Student: The target is a GOLD domain-containing protein from Gammaproteobacteria: MKTIKKVLPLVAGLVVFIPLSHAHYPILNCTVGNNEKAPHQVRCEASFSNRAKAPNVIMEVYSEDDEVISEGHTDNDSIYTFDRPEGVYFIIMDAGPGHVLEISDEEVVEI

The starting nanobody is: EVQLVESGGGLVQPGGSLTLSCAASGSTSRIYSMAWYRQAPGKKRELVAGITKAGRAQYMDSVKGRFTISRDNAKNSVYLQMNSLRAEDTAVYYCAARNLRDADTEYWGQGTLVTVSS

Predicted structure:
């Protein structure tokens, strides 16, 4: 039975490590026409800039008059779907303060 | 402009309950979210709970199950029901609001003090 603590030599370095802060921010990729059985349904895939998945994140869709058209949250695959509104709309992904993304309907890609 | 007025703060014993109210007035039709923040002396301000125009709520972990945020869009008001209060909940509580399609717009009330003490 033996307990020996090795004293590691202290290496004095003057390297100042300043980490670049990567603020992870929300990312939303929305398409319409990706499901032939529901060709008018908008499908949004949510994620963060650090490649993290975004399940159970608040999703809200608003008209140009600021009325709620659709609301819910992303599923376990980080997907939210809604019926394509008539007229102008915009989409909010809300993962909390500092992590709110708003995209216009013009950013929804038609497949 | 939006003005926010908090009310309902006070002194309460540990394990007690308190309801905070915040009334918004002015140009309120574009308010997307309303939230409660708190700041204890010498501490940084922290989000307690938030609620969207559609009624979706979020909470910080330490208050989940004890606090409930609710919103009445017709009255332009948000409420925070605080149950099972602890000494560490002592703080000035601030109401905040954020508008749709305006990243720079965040309105704040003047705060209401909550003291949890024997």
């Amino acid at each position: 039975m033996k307990t020996i603590k090795k004293v590691l030599p202290l290496v004095a370095g003057l390297v100042v490590f300043i980490p670049l802060s990567h603020a992870h921010y929300p990312i939303l990729n929305c398409t319409v026409g990706n499901n032939e059985k529901a060709p008018h349904q908008v499908r949004c895939e949510a994620s963060f800039s650090n490649r993290a998945k975004a399940p159970n994140v608040i999703m809200e869709v608003y008209s140009e008059d600021d009325e709620v058209i659709s609301e819910g949250h992303t599923d376990n695959d980080s997907i939210y779907t809604f019926d394509r509104p008539e007229g102008v709309y915009f989409i909010i992904m809300d993962a909390g303060p500092g992590h709110v993304l708003e995209i216009s309907d013009e950013e929804v890609v038609e497949i | 402009e939006v003005q926010l007025v908090e009310s309902g703060g006070g002194l309460v014993q540990p394990g007690g309950s308190l309801t905070l109210s915040c009334a918004a007035s002015g140009s309120t039709s574009r308010i997307y979210s309303m939230a409660w923040y708190r700041q204890a002396p010498g501490k940084k301000r922290e989000l307690v709970a938030g609620i969207t125009k559609a009624g979706r709520a979020q909470y910080m972990d330490s208050v989940k199950g004890r606090f409930t945020i609710s919103r009445d869009n017709a009255k332009n008001s948000v409420y925070l029901q605080m149950n099972s209060l602890r000494a560490e909940d002592t703080a000035v509580y601030y109401c905040a609001a954020r508008n749709l399609r305006d990243a720079d717009t965040e309105y704040w009330g003047q705060g209401t003090l909550v003291t949890v003490s024997s």

Tutor: However plausible they seem, the structures and binding effects discussed here are computed, not measured.

Student: What does R30H do in the first trial?

Tutor: Predicted binding is weaker. R30, in the binder's CDR1, forms a salt bridge with target D66, which the shorter, mostly neutral histidine may not sustain. The variant has no reliable pose, so that is an inference. The starting design remains the current lead.

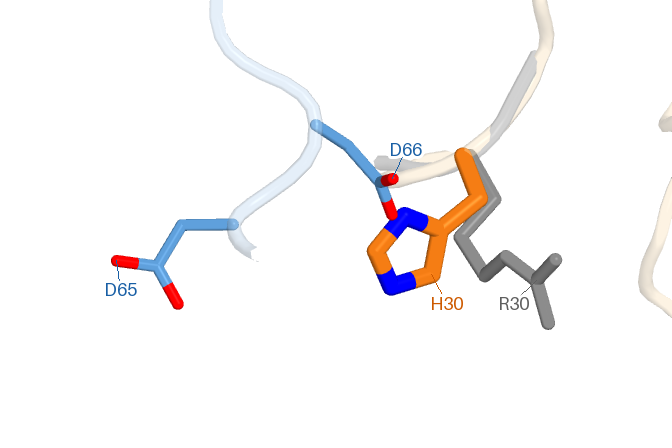
R30H near target D65 and D66, overlaid on the earlier pose, with the old side chain gray, the new one orange and target residues blue. Throughout, dashed lines are the polar contacts of just the one model drawn; only those that persist from model to model count as bonds in the text.

Student: What about L100T+R101I in CDR3?

Tutor: Predicted binding is greatly reduced. Binder L100 rests against target Y62, D66 and F90. Binder R101 makes a salt bridge to target D66, touches F90 and E102, and has a backbone hydrogen bond to E102. The new contacts are uncertain, and losing either the hydrophobic bulk or the charge could be responsible.

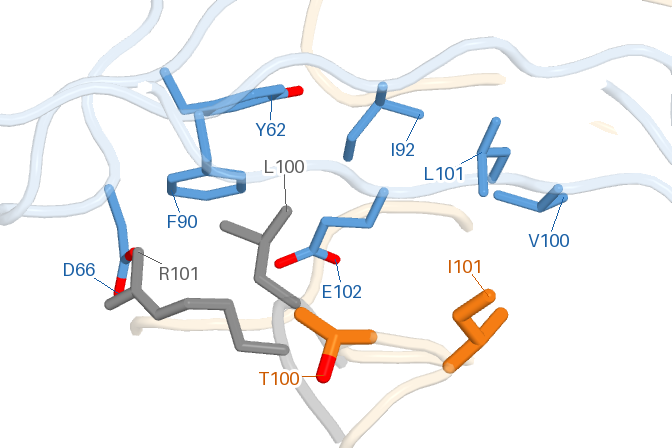
L100T+R101I overlaid on the earlier pose, near target Y62, D66, F90 and E102.

Student: How does Y32M fare?

Tutor: It is a far poorer predicted binder. This CDR1 tyrosine lies against target Y62, I92 and D94 and hydrogen-bonds to D94. The variant cannot be placed with confidence, but methionine lacks both the ring and the hydroxyl that probably suit this patch.

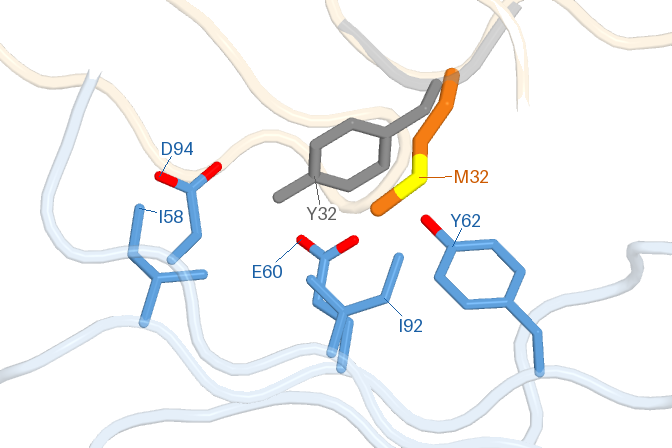
Y32M overlaid on the earlier pose, near target Y62, I92 and D94.

Student: And R56Y+R101Y?

Tutor: The pair is predicted to bind more weakly. R56, in CDR2, lies along target I58, E71 and G72, pairing its charge with E71. Tyrosines can form neither that salt bridge nor the one from binder R101 to target D66. Where they settle is unclear, and their effects cannot be separated.

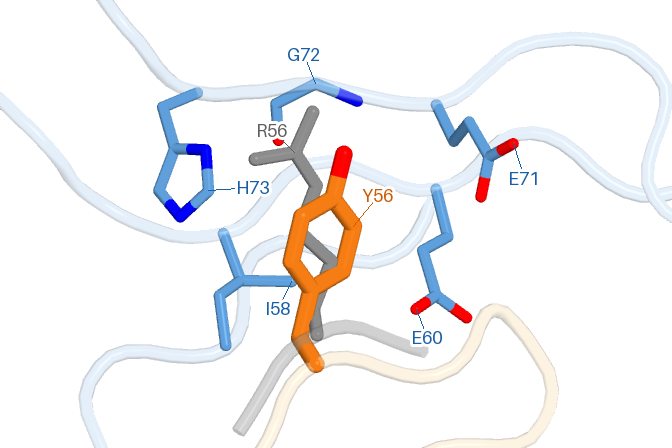
R56Y beside target I58, E71 and G72.

Student: What happens with Y32F+R101Y?

Tutor: Predicted binding is much weaker, and no dependable pose emerges. Phenylalanine keeps the ring but drops the hydroxyl available to target D94, while R101Y removes the charge facing target D66. Either loss could matter.

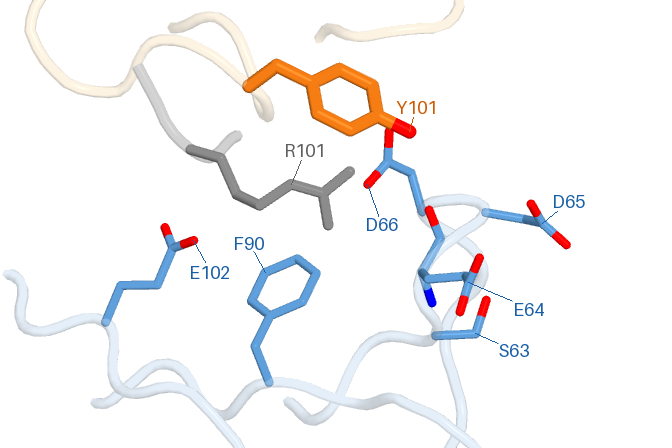
R101Y overlaid on the earlier pose, near target D66, F90 and E102.

Student: What does T52H+K53V do in CDR2?

Tutor: It reduces predicted binding. Binder T52 touches target I58 and hydrogen-bonds to E60, while binder K53 leans on target Y62 and hydrogen-bonds to the D66 backbone. Histidine may crowd the first site, and valine's side chain cannot donate a hydrogen bond, though the new arrangement is unresolved.

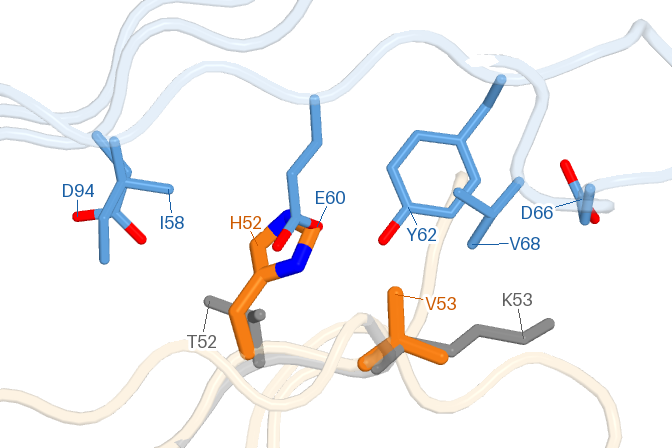
T52H+K53V overlaid on the earlier pose, near target I58, E60, Y62 and D66.

Student: And R30T+R101H?

Tutor: Predicted binding is essentially unchanged, so the current lead stays. The pose shifts and both salt bridges to target D66 disappear, with binder T30 only grazing it. However, binder H101 hydrogen-bonds to target D66 and E102, keeping the F90 contact and the backbone bond. These polar contacts may compensate for the lost charges.

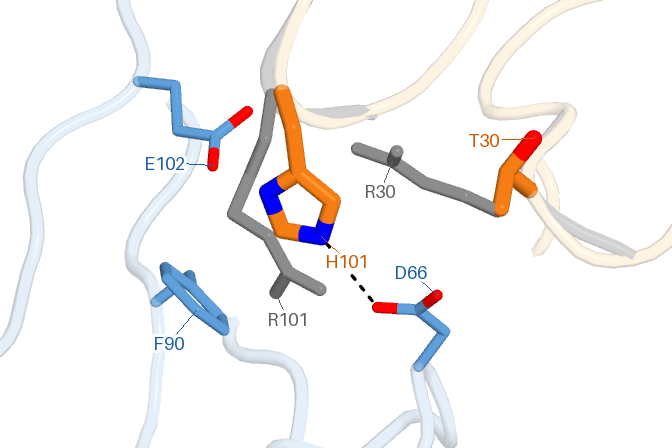
R30T+R101H near target D66, F90 and E102, with the old binder overlaid on the new pose.

Student: What comes of R56S?

Tutor: Predicted binding is stronger, and this variant becomes the current lead. Serine gives up the salt bridge to target E71 and the contact with G72, but still touches I58 and hydrogen-bonds to both E60 and E71. Binder T52 also loses its contact with target I58. A small hydroxyl group seems to fit between these acids better than a long charged chain.

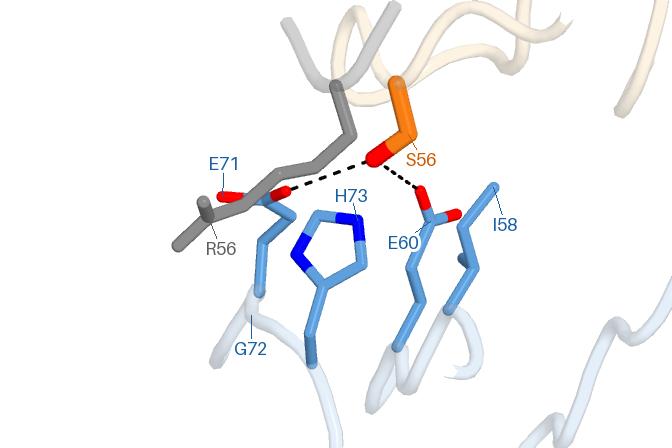
R56S among target I58, E60, E71 and G72.

Student: What if R30S+D102E is added?

Tutor: Predicted binding is improved, and both replacements join the current lead. With R56S in place, binder R30 only brushes target D66, as does the serine replacing it. Neither acid at CDR3 position 102 holds a lasting target contact, so the contacts do not explain the gain.

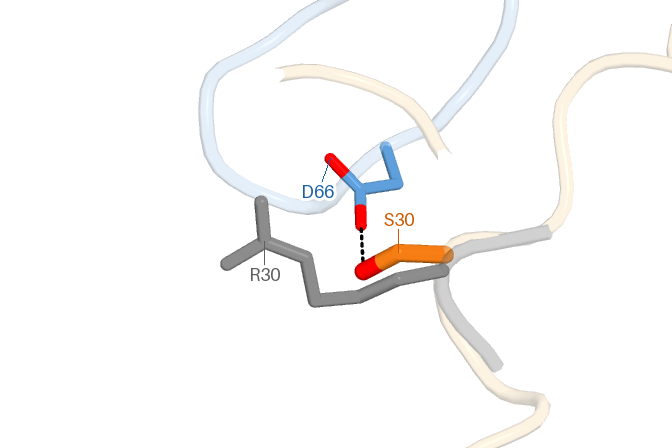
R30S beside target D66.

Student: How about D104M in CDR3?

Tutor: It is a poorer predicted binder. The aspartate makes only glancing contact with target F17, whereas methionine settles against target V100. That added packing does not account for the decline, and it shows that a new hydrophobic contact need not help.

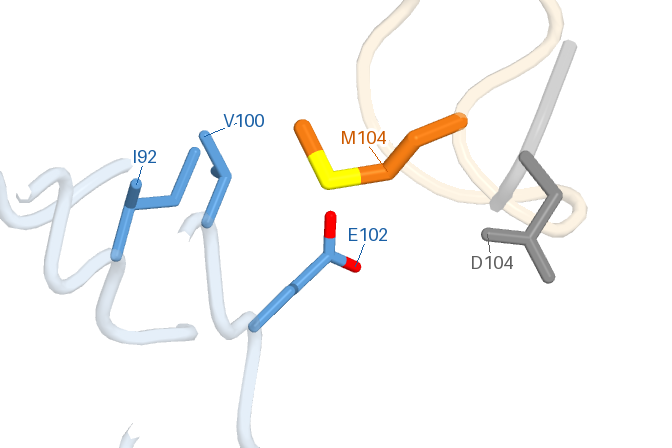
D104M near target I92, V100 and E102, with the old binder overlaid on the new pose.

Student: What does R101Y do alone?

Tutor: Predicted binding is sharply reduced. Arginine supplies the salt bridge to target D66, packing against F90 and a backbone bond to E102, while the variant has no trustworthy pose. Since histidine is tolerated alongside R30T, tyrosine's bulk or geometry may matter as well as the missing charge.

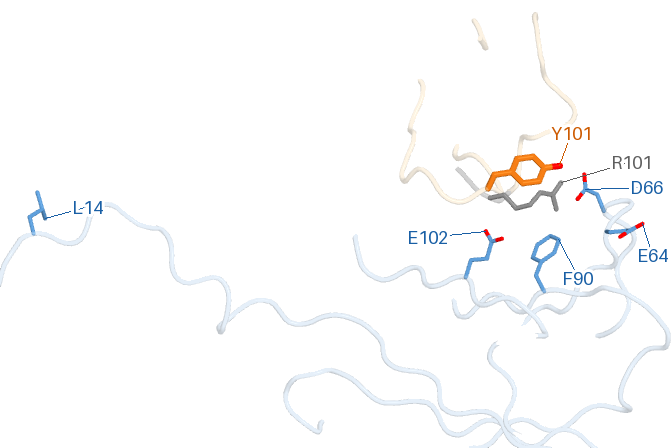
R101Y near target E64, D66, F90 and E102.

Student: And T52K+S56R?

Tutor: This variant is predicted to bind far more weakly. In the current lead, binder T52 and S56 both hydrogen-bond to target E60. Positive charges might look attractive there, but long side chains probably disrupt this close fit. Their own contacts cannot be assigned reliably.

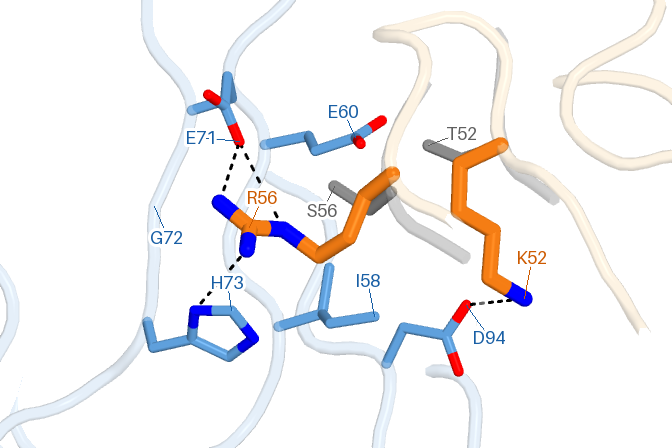
T52K+S56R near target I58, E60 and E71.

Student: What is the effect of A54H?

Tutor: Predicted binding is much weaker. This CDR2 alanine nestles against target E60, V68 and E71. The variant's placement is uncertain, but a ring may simply be too large for a space that suits a methyl group.

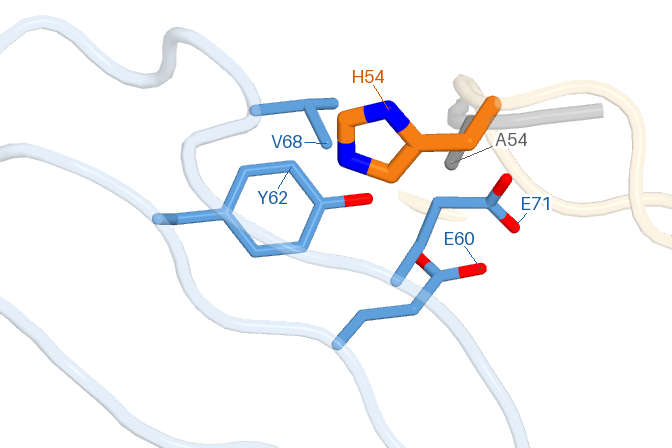
A54H overlaid on the earlier pose, near target E60, V68 and E71.

Student: How does S56I+R101Q compare?

Tutor: It is a much poorer predicted binder. Isoleucine touches target I58 and E60 but loses serine's hydrogen bond to E60. Glutamine keeps the contact with target F90 and the backbone bond to E102, but trades the D66 salt bridge for a hydrogen bond. Packing largely survives, which points to the polar changes at one or both sites.

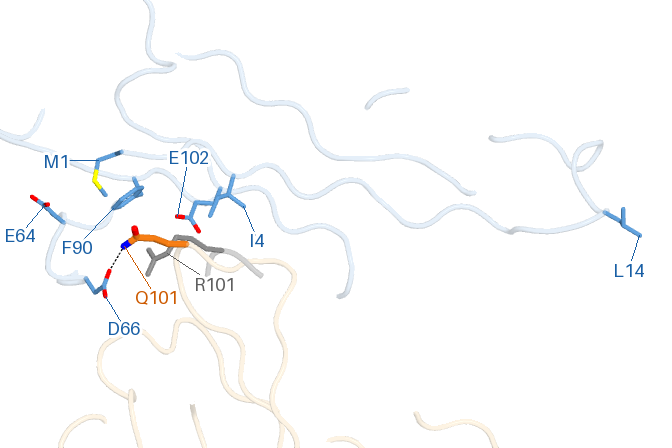
R101Q near target E64, D66, F90 and E102.

Student: What about A54R+A103P?

Tutor: Predicted binding is greatly reduced, with no convincing pose. Arginine may overfill the alanine's niche by target E60, V68 and E71. Binder A103 has no stable target contact, but proline there could reshape CDR3. This trial cannot distinguish the two.

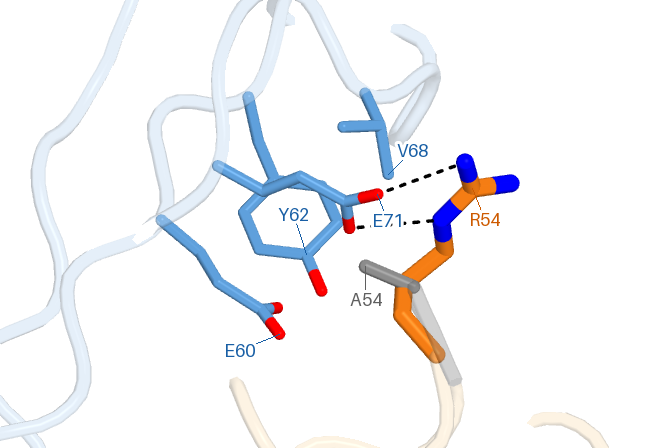
A54R near target E60, V68 and E71.

Student: And A57T+A103L?

Tutor: The pair is predicted to bind more tightly and is carried into the current lead. CDR2 position 57 has no persistent target contact before or after, while leucine at 103 newly reaches target I92. That hydrophobic contact is a plausible cause, although neither replacement is tried alone.

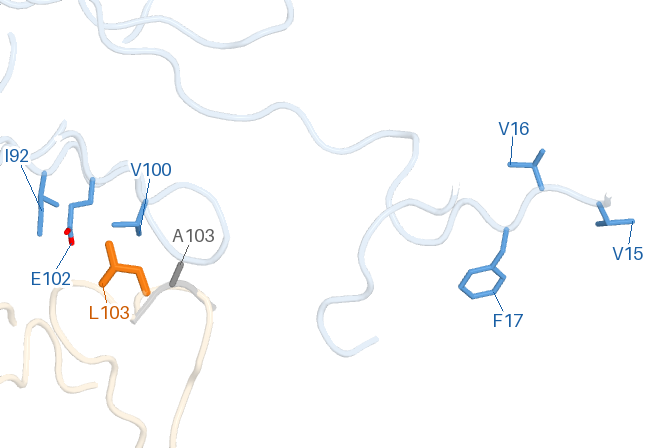
A103L near target F17, I92 and V100.

Student: What does Y32M+L100Y give?

Tutor: Predicted binding is far weaker. Methionine again removes the ring against target Y62 and I92 and the hydrogen bond to D94. Tyrosine may also be too bulky for leucine's place by target Y62, D66 and F90. Without a credible pose, both explanations are tentative.

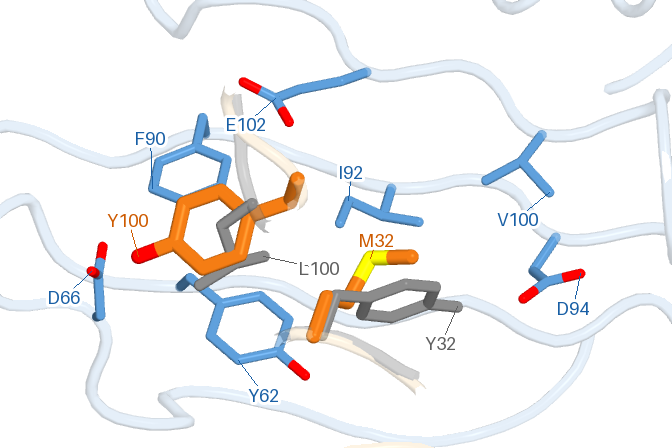
Y32M+L100Y overlaid on the earlier pose, near target Y62, F90, I92 and D94.

Student: Which design ranks highest overall?

Tutor: The one carrying R30S+R56S+A57T+D102E+A103L, a far better predicted binder than the start, with a confidently modelled interface: EVQLVESGGGLVQPGGSLTLSCAASGSTSSIYSMAWYRQAPGKKRELVAGITKAGSTQYMDSVKGRFTISRDNAKNSVYLQMNSLRAEDTAVYYCAARNLRELDTEYWGQGTLVTVSS

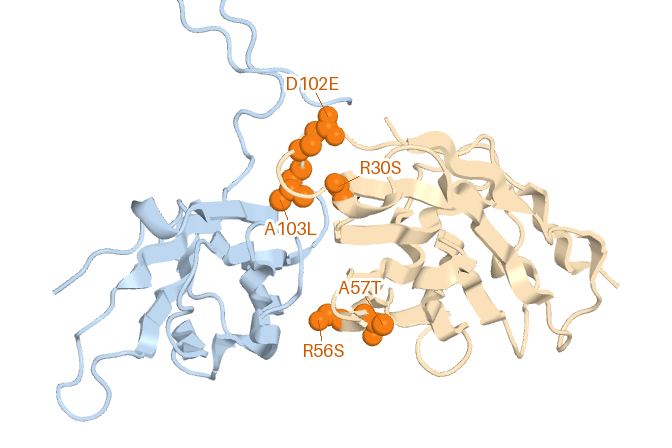
The whole final complex, with the target pale blue, the binder pale orange and side chains that differ from the start as orange spheres.

Student: So what does this target want from a binder?

Tutor: The predictions favor hydrophobic packing across its strands, with well-placed polar partners for its acids. Binder Y32 covers target Y62 and I92 while hydrogen-bonding to D94, and binder L100 meets target Y62 and F90. Binder R101 pairs with target D66, rests on F90 and, in the final design, also bonds to the E64 backbone.

In CDR2, they favor small residues: T52 and S56 offer hydroxyls to target E60, S56 can also reach target E71, and A54 fits beside target V68. Binder K53, Q58 and L47 add packing against target Y62, I58 and P97, respectively. Leucine at 103, against target I92, is favored at least in combination with A57T, and binder position 30 does not appear to need a charge.

The predictions argue against bulky residues at binder positions 52, 54 and 56, methionine at 32, tyrosine at 101 and methionine at 104. They also suggest keeping L100, although the evidence there and at 52 comes only from paired replacements. Acidic as this surface is, positive charge seems useful only where the side chain fits.